# Editing an antibody against long neurotoxin homolog Pa ID

An arginine, held by two antibody glutamates, stood out on a loop of long neurotoxin homolog Pa ID from Pseudechis australis. This toxin was the target for the antibody Fv below. Every structure and outcome here was predicted by computation, and none was measured.

Target sequence: LTCYKGRDRSSETCRSEQELCCTKTWCDQWCQDRGPRLEMGCTATCPRRMPGLDFTCCTTDNCNPVPT

Starting design: VH: EVQLVESGGGLVQPGGSLRLSCAASGFTFSDSWMNWVRQAPGKGLEWVGEIESKKYGYTTHYAESVKGRFTISRDDSKNSLYLQMNSLKTEDTAVYYCAREDWEYSGSGPIYLGFDPWGQGTTVTVSS VL: DIVMTQTPLSLSVTPGQPASISCKSSQSLLFFDGISGLNWVLQKPGQSPQRLIYEASNRASGVPDRFSGSGSGTDFTLKISRVEAEDVGVYYCMQNLVEFTFGQGTKLEIK

Folding the sequences together gives this model.
Amino acid sequence: LTCYKGRDRSSETCRSEQELCCTKTWCDQWCQDRGPRLEMGCTATCPRRMPGLDFTCCTTDNCNPVPT
Amino acid sequence: EVQLVESGGGLVQPGGSLRLSCAASGFTFSDSWMNWVRQAPGKGLEWVGEIESKKYGYTTHYAESVKGRFTISRDDSKNSLYLQMNSLKTEDTAVYYCAREDWEYSGSGPIYLGFDPWGQGTTVTVSS
Amino acid sequence: DIVMTQTPLSLSVTPGQPASISCKSSQSLLFFDGISGLNWVLQKPGQSPQRLIYEASNRASGVPDRFSGSGSGTDFTLKISRVEAEDVGVYYCMQNLVEFTFGQGTKLEIK
Repeated sequence: LTCYKGRDRSSETCRSEQELCCTKTWCDQWCQDRGPRLEMGCTATCPRRMPGLDFTCCTTDNCNPVPT
Repeated sequence: EVQLVESGGGLVQPGGSLRLSCAASGFTFSDSWMNWVRQAPGKGLEWVGEIESKKYGYTTHYAESVKGRFTISRDDSKNSLYLQMNSLKTEDTAVYYCAREDWEYSGSGPIYLGFDPWGQGTTVTVSS
Repeated sequence: DIVMTQTPLSLSVTPGQPASISCKSSQSLLFFDGISGLNWVLQKPGQSPQRLIYEASNRASGVPDRFSGSGSGTDFTLKISRVEAEDVGVYYCMQNLVEFTFGQGTKLEIK
């Protein structure tokens, strides 16, 4: 599995236990004007929603970020 | 002082119902995600469920062992958290704690700081 | 579901000596930003639980520096460099990646 990683669309090969691409999204001071910040990476388990943090995951090469 | 105080515990027969309350003070309750955690006698801690804050639509999540039987609710005007327990079983016997998810926002996003505070607990005994 | 496994389940320590508690998760707790969703909680005798460590290695406010956490992914350790009488209680690891799951607890006693 390959995923986009970080904030700059660099593509990386995940470790064998990491079967998901993931996007972490949160708001900074620009959220209302420009939308949320995001960061991408490989993960083994999709994290739950947390206060101020959303995670979305997908299973195909470079599928992150997932549109919502 | 940041404080949580549980109440409403007691003795109940299997199949019965009980409603627990948790009174909050010293912080902005309406911004906080709140949790119930229980501890059976002589056993470890078990997460029961959570309720999200108003900003997130008061969404609830439950451990599999209590789904369909327990309901978490809150009343932000009273700074109060509730646990409605229905169809109680002997294995539900425990001390029930409420706890706040503590978070700090930084430039790279929010940071989980653990559960703080915890209440003092209220005891539920389910026996015939 | 994520299973948290602690070893040992019971530990008896001479005051002033170090203690070490292991916690293993059935799945990686690593966020892709390098942070692990692993916490340590202490329950002293007759008291409510209290937080000790968040994000595997950060001491919560008011926690003495003799407590340290380490590890990443699936394997974590809590160390007490010099055990004191006030450190007695049950230590739990807890994951916050997918809901919340506690380990079984490790009871620390003074010899």

Numbering ran sequentially along each chain. Antibody residues are marked VH or VL, and unmarked residues belong to the toxin. The arginine was Arg48, followed in its loop by Arg49, Met50 and Pro51. Each round edited the incumbent, the best design so far, and was judged against it.

## Round 1: VL Leu97Gln

VL Leu97 lay against Thr45 and Pro47, its backbone hydrogen-bonded to that of Arg48. With glutamine, the design ranked about the same and was not kept. The packing disappeared but the backbone bond survived, suggesting that leucine's side chain contributed little.

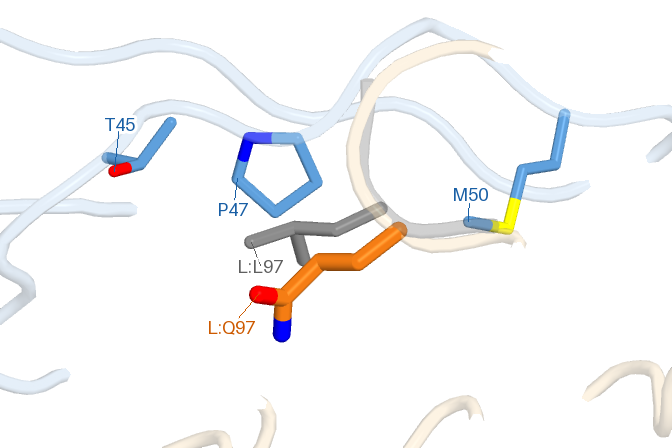
VL Leu97Gln near Thr45, Pro47 and Met50, with the old side chain gray, the new one orange and the toxin's residues blue. Here and below, any dashes link polar atoms that lie close in one sampled model; some don't hold up in repeat predictions, and the text doesn't count them.

## Round 2: VH Trp33Ile, Glu50Tyr and Ser108Gln

VH Trp33 covered Arg49, Met50 and Pro51, VH Glu50 formed a salt bridge with Arg48, and VH Ser108 grazed Lys24 and Trp26. Predicted affinity hardly moved, and the incumbent stayed. Isoleucine reached only Pro51 and glutamine remained peripheral, but tyrosine leaned on Arg48 and hydrogen-bonded to it, perhaps compensating for the lost charge.

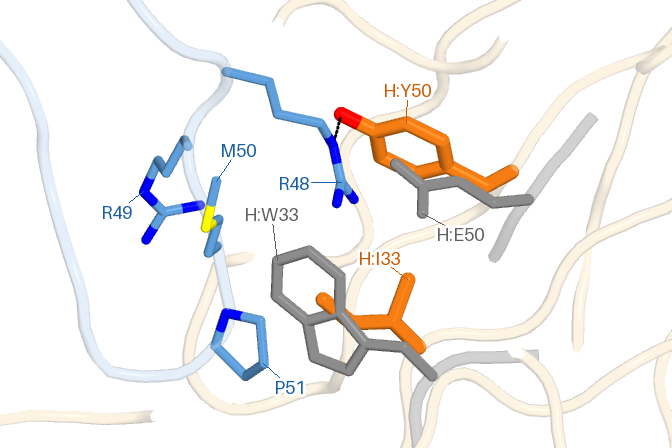
VH Trp33Ile and Glu50Tyr beside Arg48 through Pro51.

## Round 3: VH Glu101Asp, VL Asp33Phe and VL Phe100Ile

VH Glu101 paired with Arg48, VL Phe100 rested against that arginine, and VL Asp33 paired with Lys24. The variant scored level and was set aside. Both smaller residues nearly let go of Arg48, while the new phenylalanine covered Lys24 and Glu39, possibly offsetting the losses.

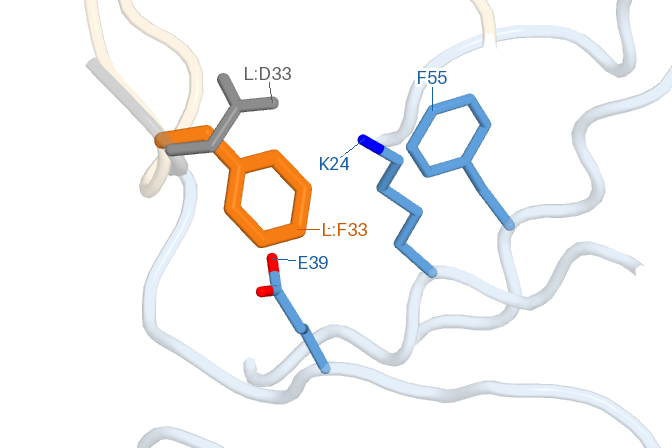
VL Asp33Phe with Lys24, Glu39 and Phe55.

## Round 4: VH Ser108Ile

VH Ser108 only brushed Lys24 and Trp26. Isoleucine ranked slightly worse and was dropped. Its backbone bonded to Arg7, but other VH residues lost packing against Met50, Pro51 and Gly52, which may explain the small cost.

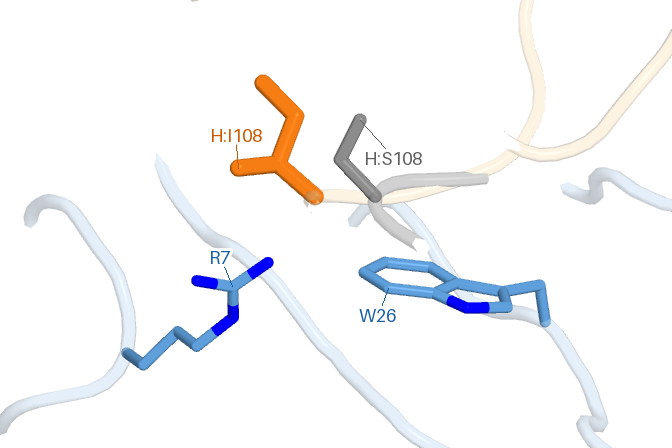
VH Ser108Ile near Arg7 and Trp26.

## Round 5: VH Trp33Val

The broad ring of VH Trp33 spanned Arg49 through Pro51. Valine left predicted affinity essentially unchanged and was not adopted. It touched only Pro51, and the bridge from VH Glu50 to Arg48 opened. Fresh contacts elsewhere, including VH Glu52 against Pro51, may have compensated.

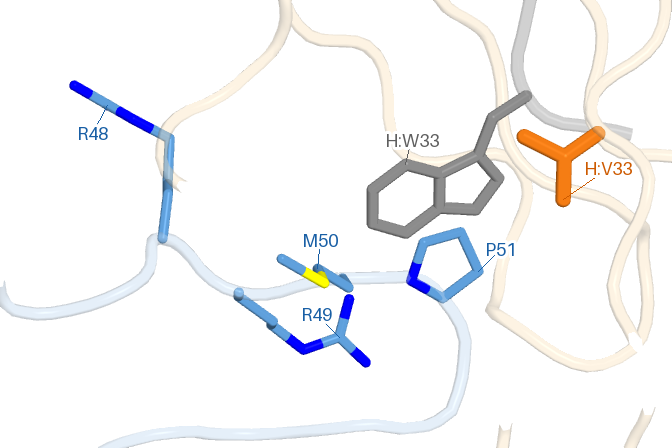
VH Trp33Val facing Arg48 through Pro51.

## Round 6: VL Gln27Asn

VL Gln27 hydrogen-bonded to Thr45. The shorter amide roughly tied with the incumbent, which remained. Asparagine lost the bond, but the backbone of VL Ser28 picked up Thr45, plausibly an even exchange.

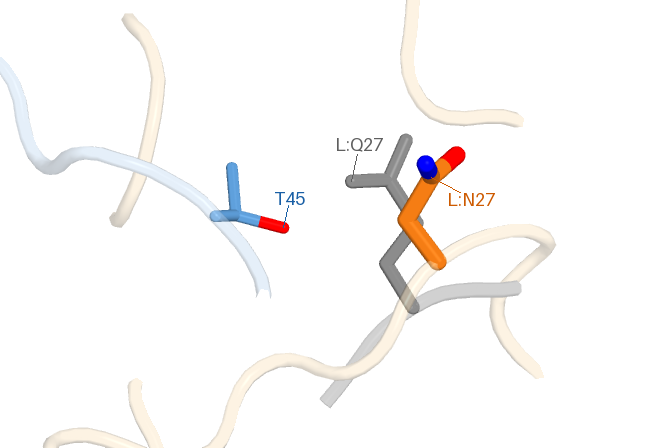
VL Gln27Asn beside Thr45.

## Round 7: VH Trp33Tyr, VH Glu101Asp and VL Asn96Gln

VH Trp33 covered Arg49 through Pro51, VH Glu101 bridged to Arg48, and VL Asn96 skimmed Arg48 and Met50. The combination scored below the incumbent and was discarded. The complex could not be modelled reliably, so contacts offered no explanation.

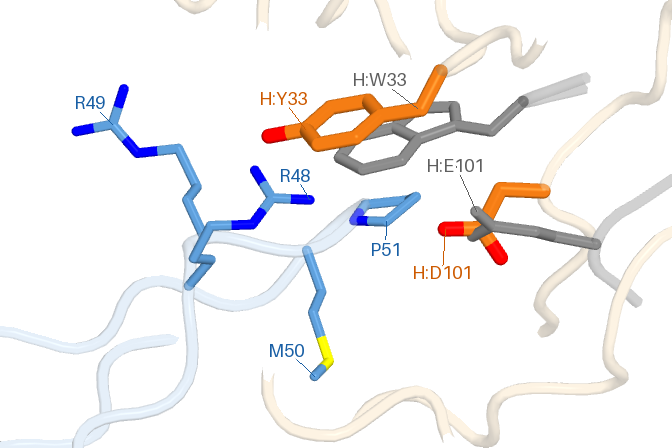
VH Trp33Tyr and Glu101Asp with Arg48 through Pro51.

## Round 8: VH Trp103Ile, VL Glu99Trp and VL Phe100Tyr

VH Trp103 sat against Met50 and Pro51, while Arg48 met VL Phe100 and, faintly, VL Glu99. The ranking held steady, so nothing was carried forward. Isoleucine kept only Pro51. Both new aromatics pressed against Arg48, with tyrosine adding a hydrogen bond, perhaps balancing the loss of the VH Glu50 bridge.

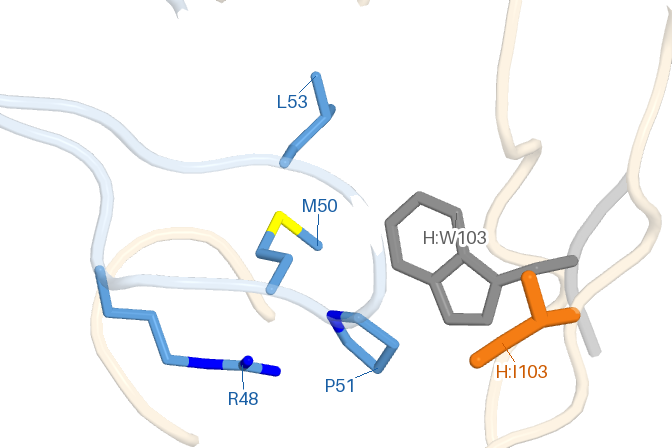
VH Trp103Ile among Arg48, Met50, Pro51 and Leu53.

## Round 9: VH Trp33Tyr, VH Glu50Arg and VL Gln27Tyr

VH Trp33 contacted Arg49 through Pro51, VH Glu50 held Arg48, and VL Gln27 bonded to Thr45. Predicted affinity stayed about the same, and the incumbent stood. VH Tyr33 retained Met50 and Pro51, VH Arg50 bonded to the Arg49 backbone, and VL Tyr27 found no lasting partner. Arg48 lost both salt bridges, so the contacts did not readily explain the tie.

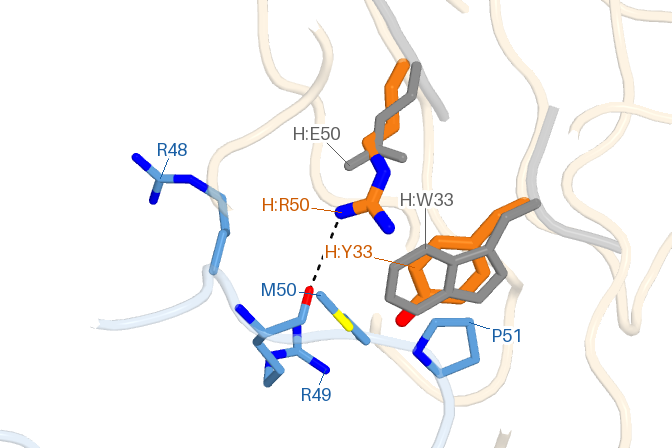
VH Trp33Tyr and Glu50Arg alongside Arg48 through Pro51.

## Round 10: VH Trp33Tyr, VH Gly107Trp and VL Ser28Tyr

VH Trp33 lay over Arg49 through Pro51. VH Gly107 lightly touched Trp26 and Arg37, as VL Ser28 did Ala44 and Thr45. This design ranked worse and was rejected. VH Trp107 reached Gln29 and Trp30, and VL Tyr28 bonded to Arg15 and Glu17, but the salt bridges to Arg48 and Arg49 all vanished. Bulk at the edges may have unsettled the centre.

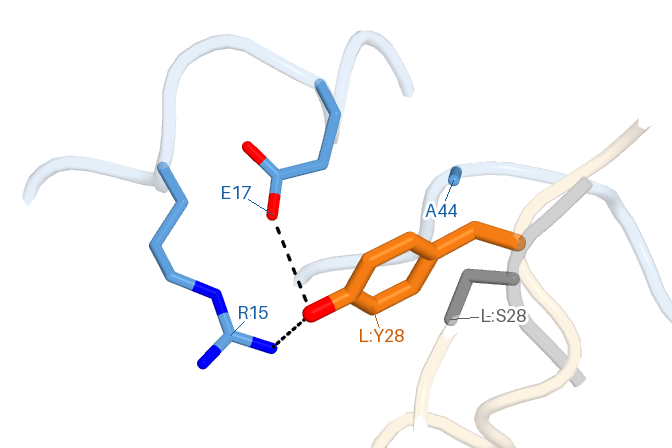
VL Ser28Tyr with Arg15, Glu17 and Ala44.

## Round 11: VH Trp33Val, VH Thr59Glu and VL Phe32Arg

VL Phe32 lay across a strand surface formed by Cys22, Lys24, Glu39, Met40, Gly41 and Phe55. VH Trp33 covered Arg49 through Pro51, and VH Thr59 grazed Arg49. Predicted affinity decreased, leaving the incumbent in place. VL Arg32 paired with Glu12 and Glu39, but VH Val33 kept only Pro51 and Arg48 lost both bridges. The new charge pairs apparently could not make up the difference.

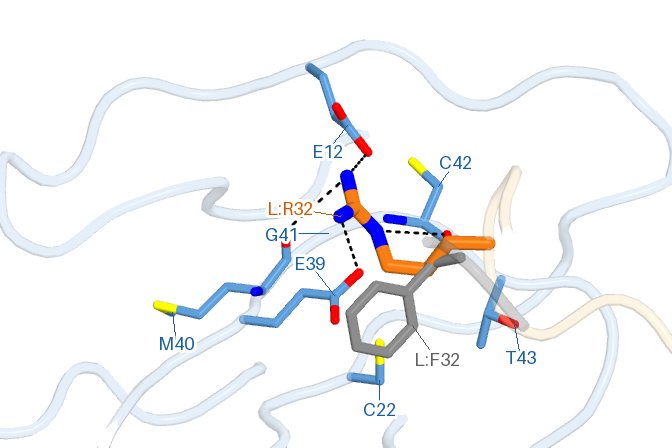
VL Phe32Arg near Glu12, Cys22 and Glu39 through Thr43.

## Round 12: VL Phe32His

VL Phe32, on that same strand surface, was now changed alone. Histidine scored on a par with it and was not retained. The smaller ring contacted Lys24, Glu39 and Met40 and bonded to the Glu39 backbone, seemingly trading some packing for a polar contact.

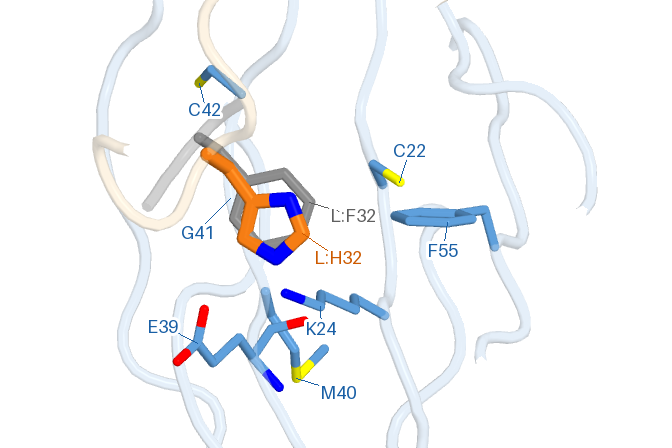
VL Phe32His with Cys22, Lys24, Glu39 through Cys42, and Phe55.

## Round 13: VH Tyr56Glu, VH Glu101Lys and VL Glu99Lys

VH Tyr56 touched Arg49 and Pro51 and bonded to the Gly52 backbone. VH Glu101 paired with Arg48, which VL Glu99 only brushed. The variant ranked worse and was dropped. No dependable binding geometry emerged, so repulsion between the lysines and Arg48 remained a chemical guess.

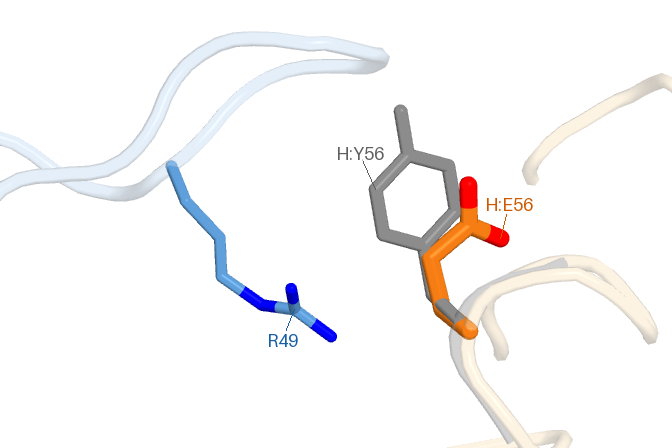
VH Tyr56Glu near Arg49, with the old binder superimposed on the new pose.

## Round 14: VL Leu97Ile

VL Leu97 contacted Thr45 and Pro47 and shared a backbone bond with Arg48. Its isomer made no appreciable difference to the ranking and was passed over. Isoleucine lost Thr45 but preserved Pro47 and the backbone bond, which apparently sufficed.

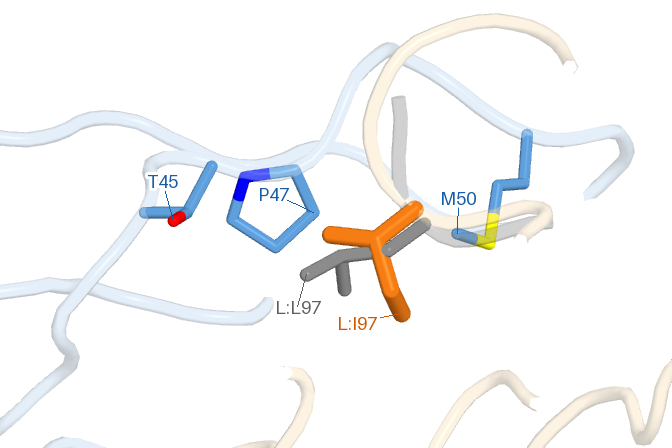
VL Leu97Ile beside Thr45, Pro47 and Met50.

## Round 15: VL Asn96Tyr, Leu97Tyr and Val98Thr

VL Leu97 rested on Thr45 and Pro47. Its neighbours made only glancing contacts, VL Asn96 with Arg48 and Met50, and VL Val98 with Thr45, Cys46 and Arg48. Predicted affinity increased, and this design became the incumbent.

VL Tyr96 lay against Met50 and bonded through its backbone to Arg48. VL Tyr97 preserved leucine's contacts while adding hydrogen bonds to Thr43 and the Thr45 backbone, and VL Thr98 stayed marginal. Tyrosine's ring and hydroxyl probably suited this partly polar surface, though no single edit could take the credit.

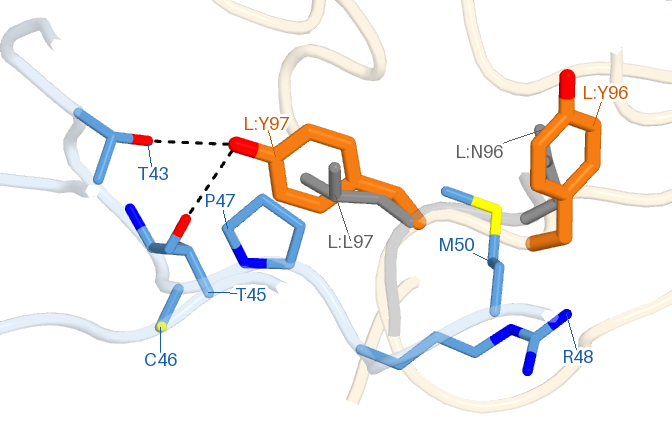
VL Leu97Tyr and Asn96Tyr with Thr43, Thr45 through Arg48, and Met50.

## Round 16: VH Glu50Gln, Glu101Gln and Pro110Val

Both VH glutamates bridged to Arg48, VH Glu101 also touched Pro51, and VH Pro110 met Trp26 and Leu53. The edits scored below the new incumbent and were discarded. VH Gln50 still hydrogen-bonded to Arg48, VH Gln101 kept only Pro51, and valine lost Leu53. Neutralizing both acids was a plausible cause, although round 9 had tolerated losing both bridges and valine may have contributed.

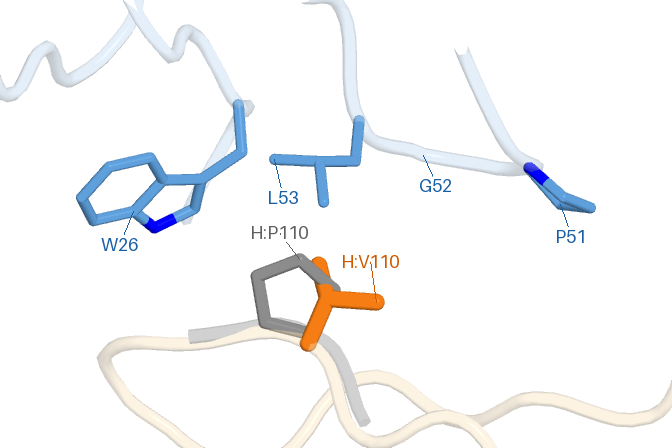
VH Pro110Val near Trp26 and Pro51 through Leu53.

## Round 17: VH Pro110Ile

VH Pro110 touched Trp26 and Leu53. Isoleucine ranked better and was carried forward. It gave up Trp26 to lie against Met50, Gly52 and Leu53, while the VH Ser108 backbone bonded to Lys24. A longer hydrophobic side chain, or a backbone freed from proline's ring, may have improved the fit.

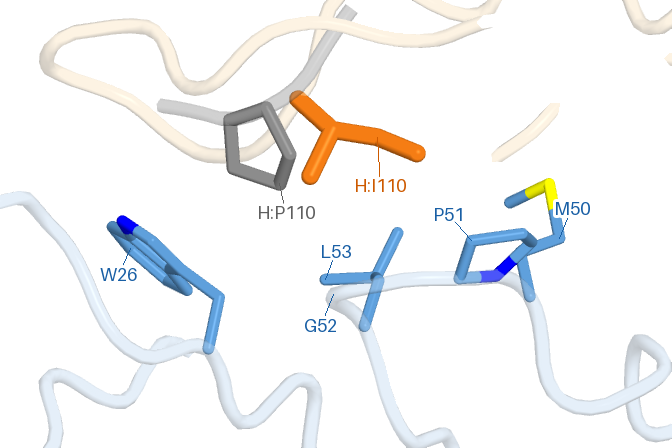
VH Pro110Ile with Trp26 and Met50 through Leu53.

## Round 18: VH Trp103Tyr, VH Tyr112Phe and VL Phe31Leu

VH Trp103 now contacted Pro51 and Gly52. VH Tyr112 bonded to Arg48 and touched Met50 and Pro51, while VL Phe31 met Pro47, Met50 and Phe55. The variant scored slightly above the incumbent and replaced it. VH Tyr103 bonded to Arg48 and covered Met50 and Pro51, VH Phe112 kept Met50, and VL Leu31 kept Pro47 and Phe55. The new tyrosine seemed to inherit the old one's role, but the small gain could not be assigned to one edit.

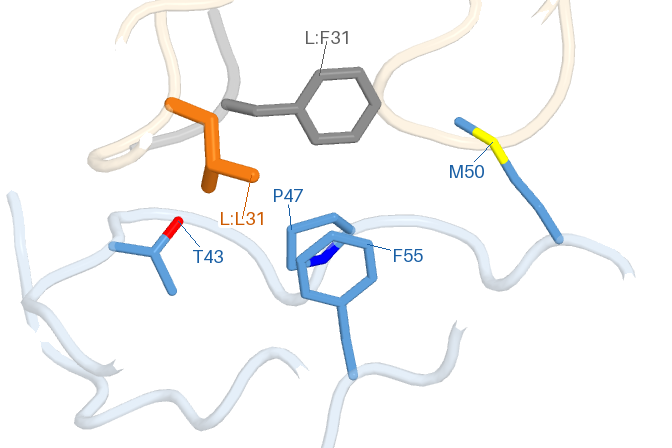
VL Phe31Leu among Thr43, Pro47, Met50 and Phe55.

## The resulting design

Best overall: VH: EVQLVESGGGLVQPGGSLRLSCAASGFTFSDSWMNWVRQAPGKGLEWVGEIESKKYGYTTHYAESVKGRFTISRDDSKNSLYLQMNSLKTEDTAVYYCAREDYEYSGSGIIFLGFDPWGQGTTVTVSS VL: DIVMTQTPLSLSVTPGQPASISCKSSQSLLLFDGISGLNWVLQKPGQSPQRLIYEASNRASGVPDRFSGSGSGTDFTLKISRVEAEDVGVYYCMQYYTEFTFGQGTKLEIK

This design carried VL Asn96Tyr, Leu97Tyr, Val98Thr and Phe31Leu, together with VH Pro110Ile, Trp103Tyr and Tyr112Phe. It ranked far better than the start, and its interface was predicted with moderate confidence.

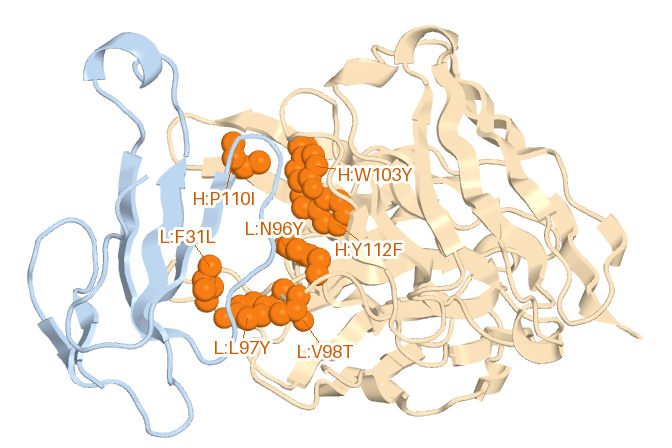
The whole final complex, with the toxin pale blue, the antibody pale orange and side chains differing from the start as orange spheres.

## What the toxin wanted from a binder

The predictions favored acids facing the toxin's arginines: VH Glu50 and Glu101 at Arg48, and VH Glu52 at Arg49. Around them, they favored aromatic and hydrophobic cover from Pro47 to Leu53. VH Ile110, which finally rested on Leu53, was the only improvement isolated to one edit. Tyrosines at VL 96, VL 97 and VH 103 belonged to favored combinations. VL Phe32 covered the strands, where histidine served about as well, and VH 33 tolerated smaller hydrophobic residues.

The predictions disfavored combinations that neutralized both acids at Arg48, put lysines beside it, or gained outlying contacts while its bridges broke. Losing one bridge was repeatedly tolerated, whereas losing both usually, though not always, accompanied a worse ranking.